Scientist: Which surface of this bacterial DUF6194 domain-containing protein does the antibody Fv cover?

The target is: MAVFLRGVYESEESNLHGDSYFFYDPERKFPFATLLTSNAHDQASDLDRPGVFRLNIGVGSDTYHSMFGQQPPFPRDGGIVNTGHDFTALDQIMPHPVYAAMSWVCVLNPGEATLEAVKRLLAEAYELDVKKHAERKARGGS

The starting design is: VH: QVQLQESGPGLVAPSQSLSITCTVSGFLLAIHDMNWVRQPPGKGLEWLGMILLLGLAYYNSALKSRLSISKDNSKSQVFLKMNSLHTDDTARYYCARTDGTAMAYWGQGTTLTVSS VL: DIVLTQSPASLSASVGETVTITCRASGNVKKYLAWYQQKQGKSPQLLVYYASKLADGVPSRFSGSGSGTQYSLKINSLQPEDFGSYYCQHLGNSSATFGGGTKLEIK

This is the structural model for those sequences.
């Protein structure tokens, strides 16, 4: 939890209230995880239910593959990925309903079943963002 | 202060390509979806495409083969490229930020004239 | 793709009158429908989002309503500054579309 509070930005917009974005990068350019509390970004998980939130995590392609197999293509025409999951289910790690092609996963209201796995996925996503930041800094150096 | 400002070439010949840049300030580009919209002289608004916060782009189906939207969060810039320009592409081109289910912030727009 | 049919295309009304502009969607847009005002030579300005929620700073004489495929923008007690063009818009997850517009002229 302490590692994941670095670079947290909470939205100040009234129609985005309660959303959190997690960064390694102090300039907050590349989030490694997001926490969404409404249907403002997508409607796949029915986030307008009181007390329901979705934690989204950008994991590595090998980790995604070990959990779910081959990444699906991006959804066509603004739909959601066809992986057979109930994207409204709580405390279940699933592919991200939009960004699974980028190896993003999600979980609604993580609890006893998923919390330890979620901590490991968040730590991985953080380390990937650290690596990407270092790579961008090396290319942008002058 | 949320600001969006489009910049582009102004005048381009038919069959050439368009490149327009939207430079933003006062917000984190990394956490917002962005849109491109155009308006031909005396006509209505036409949505061109969007780029979601993680970089996934979607396009108007009638124009998809000619459009490319990208961004650089480090530069706070969103890019529109359009190939194979026609005189019908003459319009004012806007970028706009999505806030939830609506485009709450718009740039002033930049005019493109496609003429021989 | 969703198609929005906006009516009327143009409308003349006097200051103090009440007008209603309609927007019909080709499919259920689940209240993900917005209204914009555009004055001559200016960028569009958001008036209403999620069918009925007023954007910050918009006068209460503007109101939106509707559900499913049928939506309306109502302007009570028209003021001189209300003339211009009005657009409905659906913003989905991967697409957006605008209605054809309504030009409101004040007599």
């Amino acid at each position: 939890m302490a590692v994941f509070l670095r670079g947290v930005y909470e939205s100040e917009e009234s129609n985005l209230h309660g959303d959190s974005y997690f960064f390694y990068d102090p300039e907050r350019k590349f989030p490694f995880a997001t926490l969404l509390t409404s249907n403002a970004h997508d409607q796949a998980s029915d986030l307008d239910r009181p007390g329901v939130f979705r934690l989204n995590i950008g994991v590595g392609s090998d980790t995604y593959h070990s959990m779910f197999g081959q990444q699906p293509p991006f959804p066509r025409d603004g739909g959601i990925v066809n992986t057979g999951h109930d994207f409204t289910a709580l405390d279940q790690i699933m592919p991200h309903p939009v960004y699974a092609a980028m190896s993003w996963v999600c979980v609604l209201n993580p609890g006893e079943a998923t919390l330890e796995a979620v901590k490991r996925l968040l730590a991985e996503a953080y380390e990937l963002d650290v690596k990407k930041h270092a790579e961008r800094k090396a290319r942008g150096g002058s | 202060q949320v600001q969006l400002q489009e910049s582009g070439p102004g005048l381009v010949a038919p069959s050439q390509s368009l490149s327009i840049t939207c430079t933003v300030s006062g917000f984190l580009l990394a956490i917002h979806d962005m849109n491109w919209v155009r308006q031909p002289p005396g006509k209505g608004l036409e949505w061109l495409g969007m780029i979601l916060l993680l970089g996934l782009a979607y396009y108007n189906s009638a124009l998809k083969s000619r459009l490319s939207i990208s961004k650089d969060n480090s530069k706070s810039q969103v890019f529109l490229k359009m190939n194979s320009l026609h005189t019908d592409d003459t319009a004012r081109y806007y970028c706009a930020r999505t806030d939830g289910t609506a485009m709450a912030y718009w740039g002033q727009g930049t005019t493109l004239t496609v003429s021989s | 793709d969703i198609v929005l049919t906006q009516s009327p295309a143009s409308l003349s009304a006097s200051v103090g009158e009440t007008v209603t502009i309609t927007c019909r969607a080709s499919g259920n847009v689940k209240k993900y429908l917005a209204w914009y005002q555009q004055k001559q030579g200016k960028s569009p300005q958001l008036l209403v989002y999620y069918a009925s929620k007023l954007a910050d700073g918009v006068p209460s004489r503007f109101s939106g309503s509707g559900s499913g495929t049928q939506y309306s923008l109502k302007i009570n007690s028209l003021q001189p500054e209300d003339f211009g063009s009005y657009y409905c818009q659906h913003l989905g997850n991967s697409s957006a579309t605008f209605g054809g517009g309504t030009k409101l002229e004040i007599k």

Colleague: Mostly loops, with some helix and strand, where aromatic side chains lie among polar ones. All structures and binding outcomes here are computed predictions, with designs compared by a modelled interface score. Numbering is sequential along each chain.

Scientist: What happens with heavy-chain leucine 56 to phenylalanine and aspartate 99 to leucine, plus light-chain tyrosine 32 to arginine?

Colleague: Leu56 in CDR-H2 rests against target Phe74 and Tyr99, Asp99 in CDR-H3 lies near target Glu13, and Tyr32 in CDR-L1 meets target Gln43. This step is inferior by the score. No reliable binding arrangement emerges, and no single edit can be blamed.

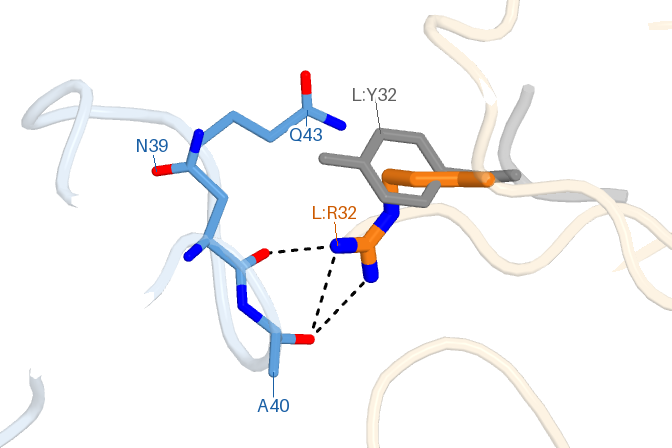
Light-chain tyrosine 32 to arginine, old side chain gray and new orange, with target Asn39, Ala40 and Gln43 in blue. Throughout, dashed lines are the polar contacts of just the one model drawn; the description keeps to bonds found in a majority of the models.

Scientist: And heavy-chain leucine 28 to lysine and leucine 53 to valine, with light-chain tyrosine 32 to phenylalanine?

Colleague: Leu28 in CDR-H1 contacts target Tyr9 and Arg28, while Leu53 meets target Tyr21 and Tyr32 target Gln43. By the score, this is far inferior. The antibody's placement is uncertain, leaving the cause open.

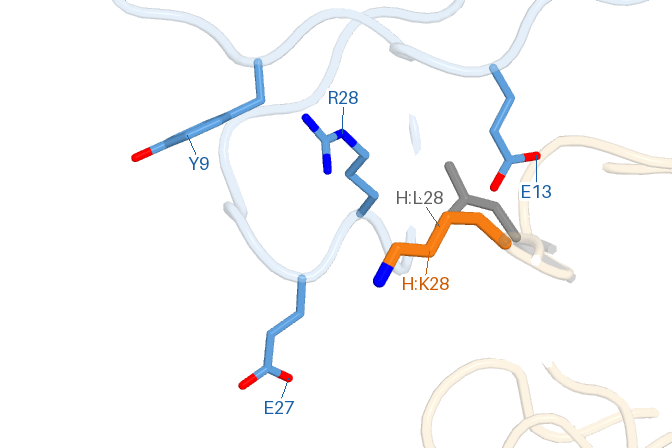
Heavy-chain leucine 28 to lysine, near target Tyr9 and Arg28.

Scientist: What about heavy-chain aspartate 99 to asparagine alone?

Colleague: Asp99 holds a negative charge near target Glu13, also negative. The edit is far inferior by the score, with no dependable complex. Removing a repulsion might be expected to help, so the contacts don't explain this.

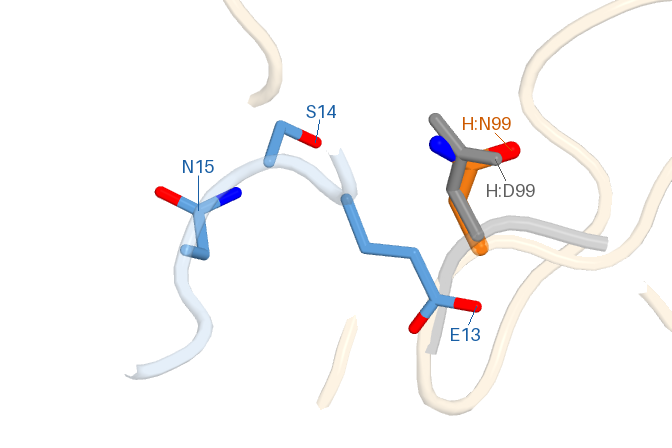
Heavy-chain aspartate 99 to asparagine, beside target Glu13, Ser14 and Asn15.

Scientist: Suppose the edits are heavy-chain leucine 28 to histidine, isoleucine 31 to aspartate and leucine 56 to methionine?

Colleague: Leu28 and Ile31 together cover target Tyr9, Tyr21 and Arg28; Leu56 covers target Phe74 and Tyr99. The score rates this far inferior, and the docking is unresolved. Burying aspartate among aromatic rings may be costly, though that edit isn't isolated.

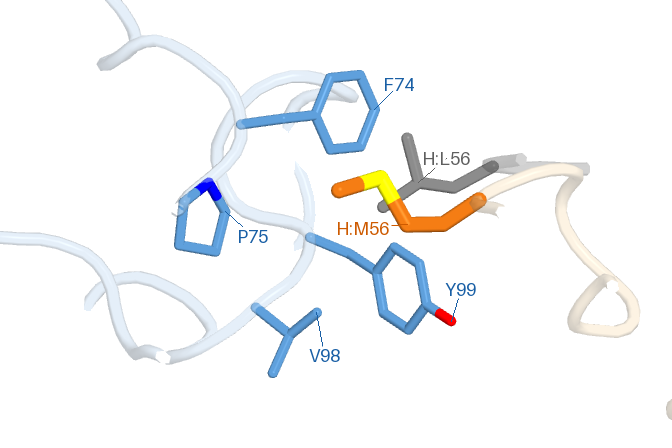
Heavy-chain leucine 56 to methionine, near target Phe74 and Tyr99.

Scientist: How about heavy-chain leucine 52 to phenylalanine and glycine 100 to threonine, with light-chain tyrosine 49 to phenylalanine?

Colleague: Leu52 leans on target Tyr99, Gly100 grazes target Leu16 and Ala40, and framework Tyr49 brushes target Asn15. The combination is inferior by the score. Thr100 settles against target Leu16 and His17, and heavy-chain Asp33 gains a hydrogen bond to target His41. However, Phe52 only skims target His41 and Tyr99, Phe49 has no lasting contact, and light-chain Asn93 leaves target Asp42. Those losses may outweigh the gains.

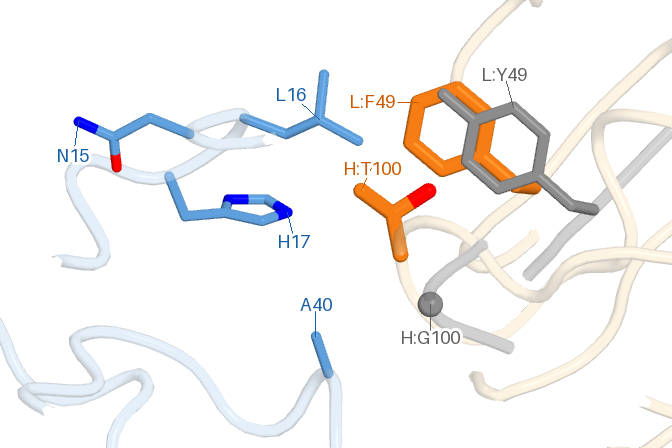
Heavy-chain glycine 100 to threonine and light-chain tyrosine 49 to phenylalanine, with target Asn15, Leu16 and His17.

Scientist: And heavy-chain leucine 53 to valine, leucine 54 to isoleucine and leucine 56 to isoleucine?

Colleague: Leu54 lies against target Tyr99, Met102 and Trp104, while the other two reach target Tyr21, Phe74 and Tyr99. This proves far inferior by the score, without a trustworthy placement. All three replacements branch closer to the backbone, so shape may matter beyond hydrophobicity.

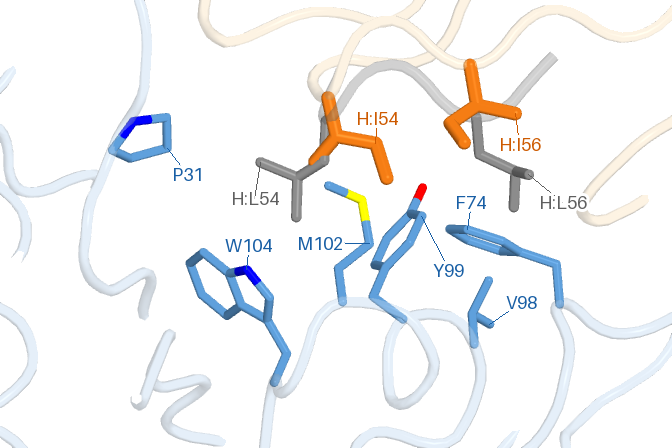
Heavy-chain leucines 54 and 56 to isoleucine, with target Phe74, Tyr99 and Trp104.

Scientist: What does heavy-chain leucine 28 to phenylalanine do?

Colleague: It replaces the side chain resting on target Tyr9 and Arg28, and is inferior by the score. The binding geometry is uncertain; perhaps the rigid ring fits less easily.

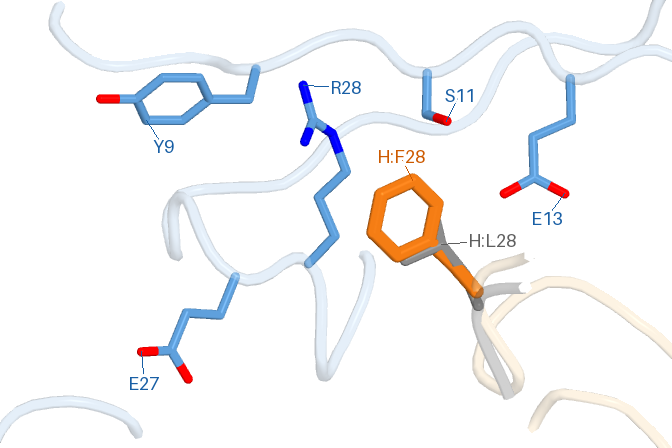
Heavy-chain leucine 28 to phenylalanine, near target Tyr9 and Arg28.

Scientist: And heavy-chain leucine 52 to asparagine?

Colleague: Leu52 sits against target Tyr99. The result is far inferior by the score, with no convincing complex. A polar amide probably suits that ring less than leucine does.

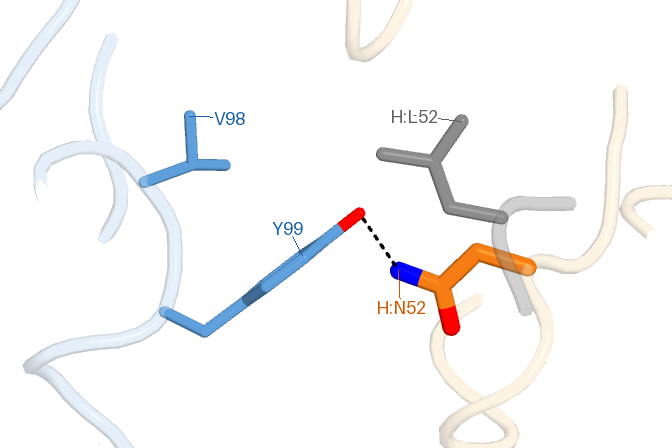
Heavy-chain leucine 52 to asparagine, beside target Val98 and Tyr99.

Scientist: What about light-chain glycine 92 to tyrosine?

Colleague: Gly92 in CDR-L3 makes no consistent target contact. This step is far superior by the score and becomes the working design. Tyr92 lies against target Gln43. Neighbouring Asn93 leaves target Asp42, contacts target Gly79, and hydrogen-bonds through its backbone to target Gln43 and the backbone of Gly79. The ring plausibly fills empty space and positions the loop for those bonds.

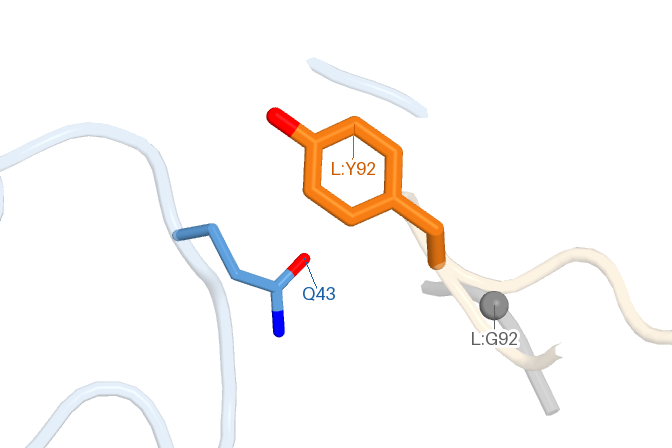
Light-chain glycine 92 to tyrosine, beside target Gln43.

Scientist: From there, heavy-chain leucine 54 to glycine?

Colleague: Leu54 now nestles against target Pro31, Tyr99 and Trp104. By the score, glycine is far inferior. No placement is reliable, probably because this hydrophobic patch loses its cover and the loop loosens.

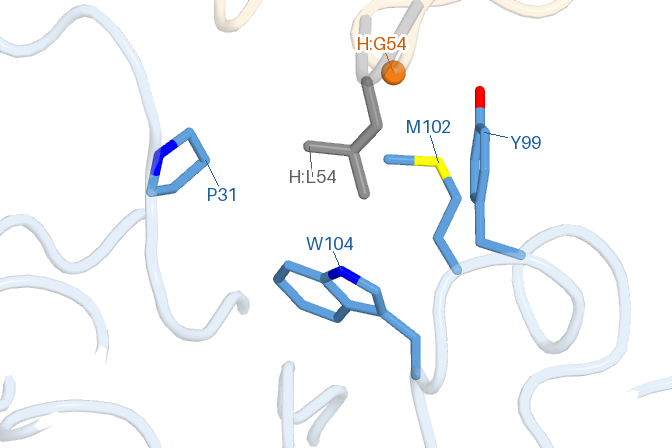
Heavy-chain leucine 54 to glycine, with target Pro31, Tyr99, Met102 and Trp104.

Scientist: How do heavy-chain leucine 28 to isoleucine, aspartate 99 to asparagine and tyrosine 105 to arginine fare?

Colleague: Leu28 meets target Tyr9 and Arg28. Asp99 now hydrogen-bonds through its backbone to target Asn15, and Tyr105 brushes target Glu13. The trio is inferior by the score. Ile28 keeps only Arg28, while Asn99 and Arg105 lack stable contacts. Heavy-chain Leu56 loses target Tyr99, and light-chain Asn93 slips from target Gly79 to Gly78, suggesting a wider shift.

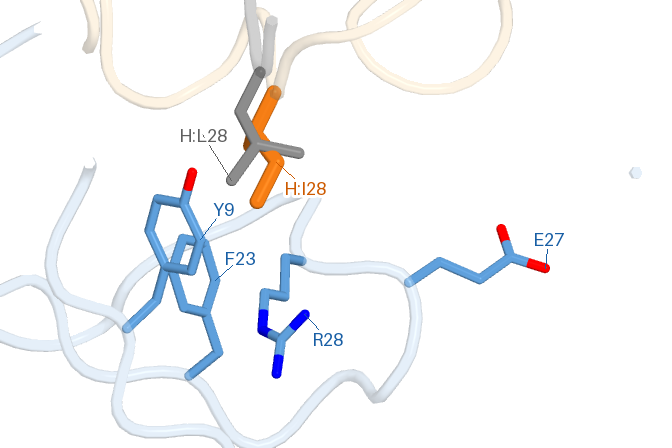
Heavy-chain leucine 28 to isoleucine, near target Tyr9, Phe23 and Arg28.

Scientist: And heavy-chain isoleucine 31 to tryptophan and aspartate 99 to tyrosine, with light-chain tyrosine 32 to glutamine?

Colleague: Ile31 contacts target Tyr9 and Tyr21, Asp99 bonds to target Asn15, and Tyr32 meets target Gln43 while hydrogen-bonding to target Asn39. This comes out far inferior by the score, its docking unresolved. Crowding by the larger rings is one possibility.

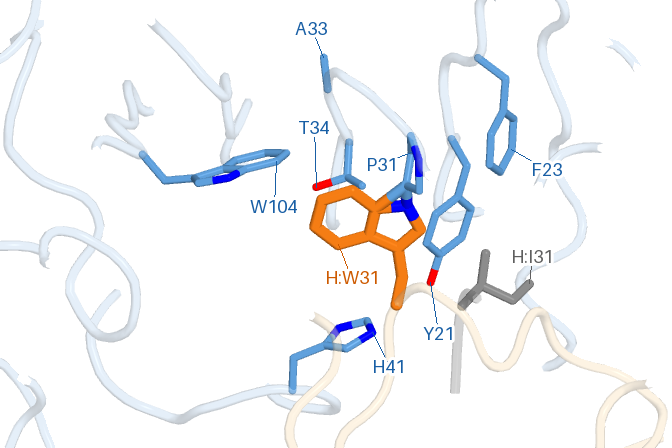
Heavy-chain isoleucine 31 to tryptophan, among target Tyr21, Phe23 and Trp104.

Scientist: What of heavy-chain tyrosine 58 to lysine and tyrosine 105 to asparagine, with light-chain tyrosine 32 to phenylalanine?

Colleague: Tyr58 lies along target Pro75, Asp77 and Gly78, Tyr105 grazes target Glu13, and Tyr32 engages target Asn39 and Gln43. The score marks this far inferior, and the arrangement is uncertain. Losing Tyr58's ring or Tyr32's hydroxyl could contribute.

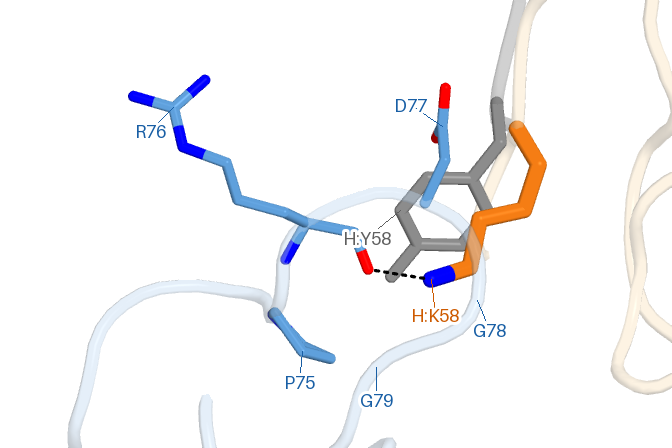
Heavy-chain tyrosine 58 to lysine, along target Pro75 through Gly79.

Scientist: And heavy-chain alanine 30 to serine, leucine 56 to proline and glycine 100 to serine?

Colleague: Ala30 touches target Lys29; Leu56 covers target Phe74, Val98, Tyr99 and Met102; Gly100 skims target Asn15, Leu16 and Ala40. Superior by the score, this becomes the working design. Ser30 contacts target Phe23 and Lys29 and hydrogen-bonds to target Arg28's backbone. Pro56 retains Phe74 and Tyr99, and Ser100 hydrogen-bonds to target His17. Small hydroxyl groups may add bonds without crowding, though no edit can be credited alone.

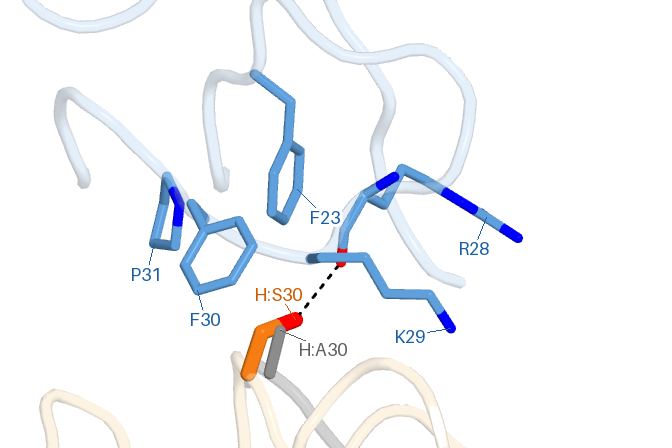
Heavy-chain alanine 30 to serine, beside target Phe23, Arg28 and Lys29.

Scientist: Which design is best overall?

Colleague: That one, carrying light-chain Tyr92 and heavy-chain Ser30, Pro56 and Ser100. It is far superior to the start by the score, with a confidently predicted interface.

Its sequence is: VH: QVQLQESGPGLVAPSQSLSITCTVSGFLLSIHDMNWVRQPPGKGLEWLGMILLLGPAYYNSALKSRLSISKDNSKSQVFLKMNSLHTDDTARYYCARTDSTAMAYWGQGTTLTVSS VL: DIVLTQSPASLSASVGETVTITCRASGNVKKYLAWYQQKQGKSPQLLVYYASKLADGVPSRFSGSGSGTQYSLKINSLQPEDFGSYYCQHLYNSSATFGGGTKLEIK

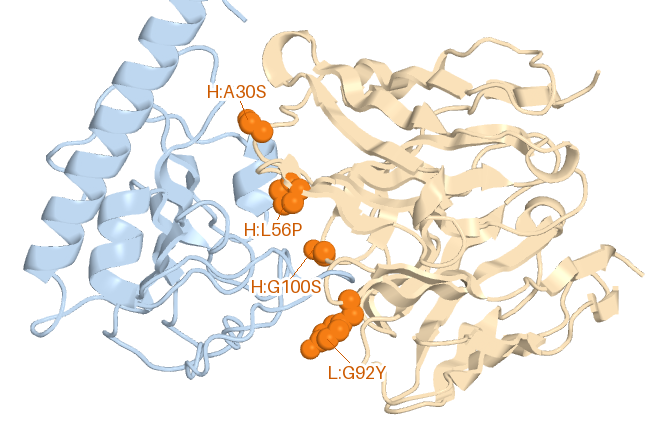
The final complex, target pale blue and binder pale orange, with side chains that differ from the start as orange spheres.

Scientist: So what does this target want?

Colleague: The predictions favor aliphatic heavy-chain side chains against its rings: Leu52, Leu54 and Pro56 around target Phe74, Tyr99 and Trp104, and Ile31 against target Tyr21 and Phe23. They also favor keeping heavy-chain Leu28 and Tyr58, with small hydrogen-bonding residues at 30 and 100. On the light chain, they favor tyrosines at 32 and 92 against target Gln43, and Asn93's backbone paired with target Gly79. They argue against making heavy-chain Leu52 polar, stripping Leu54's side chain, putting phenylalanine at 28, or swapping Asp99 for asparagine, despite its acidic neighbour on the target.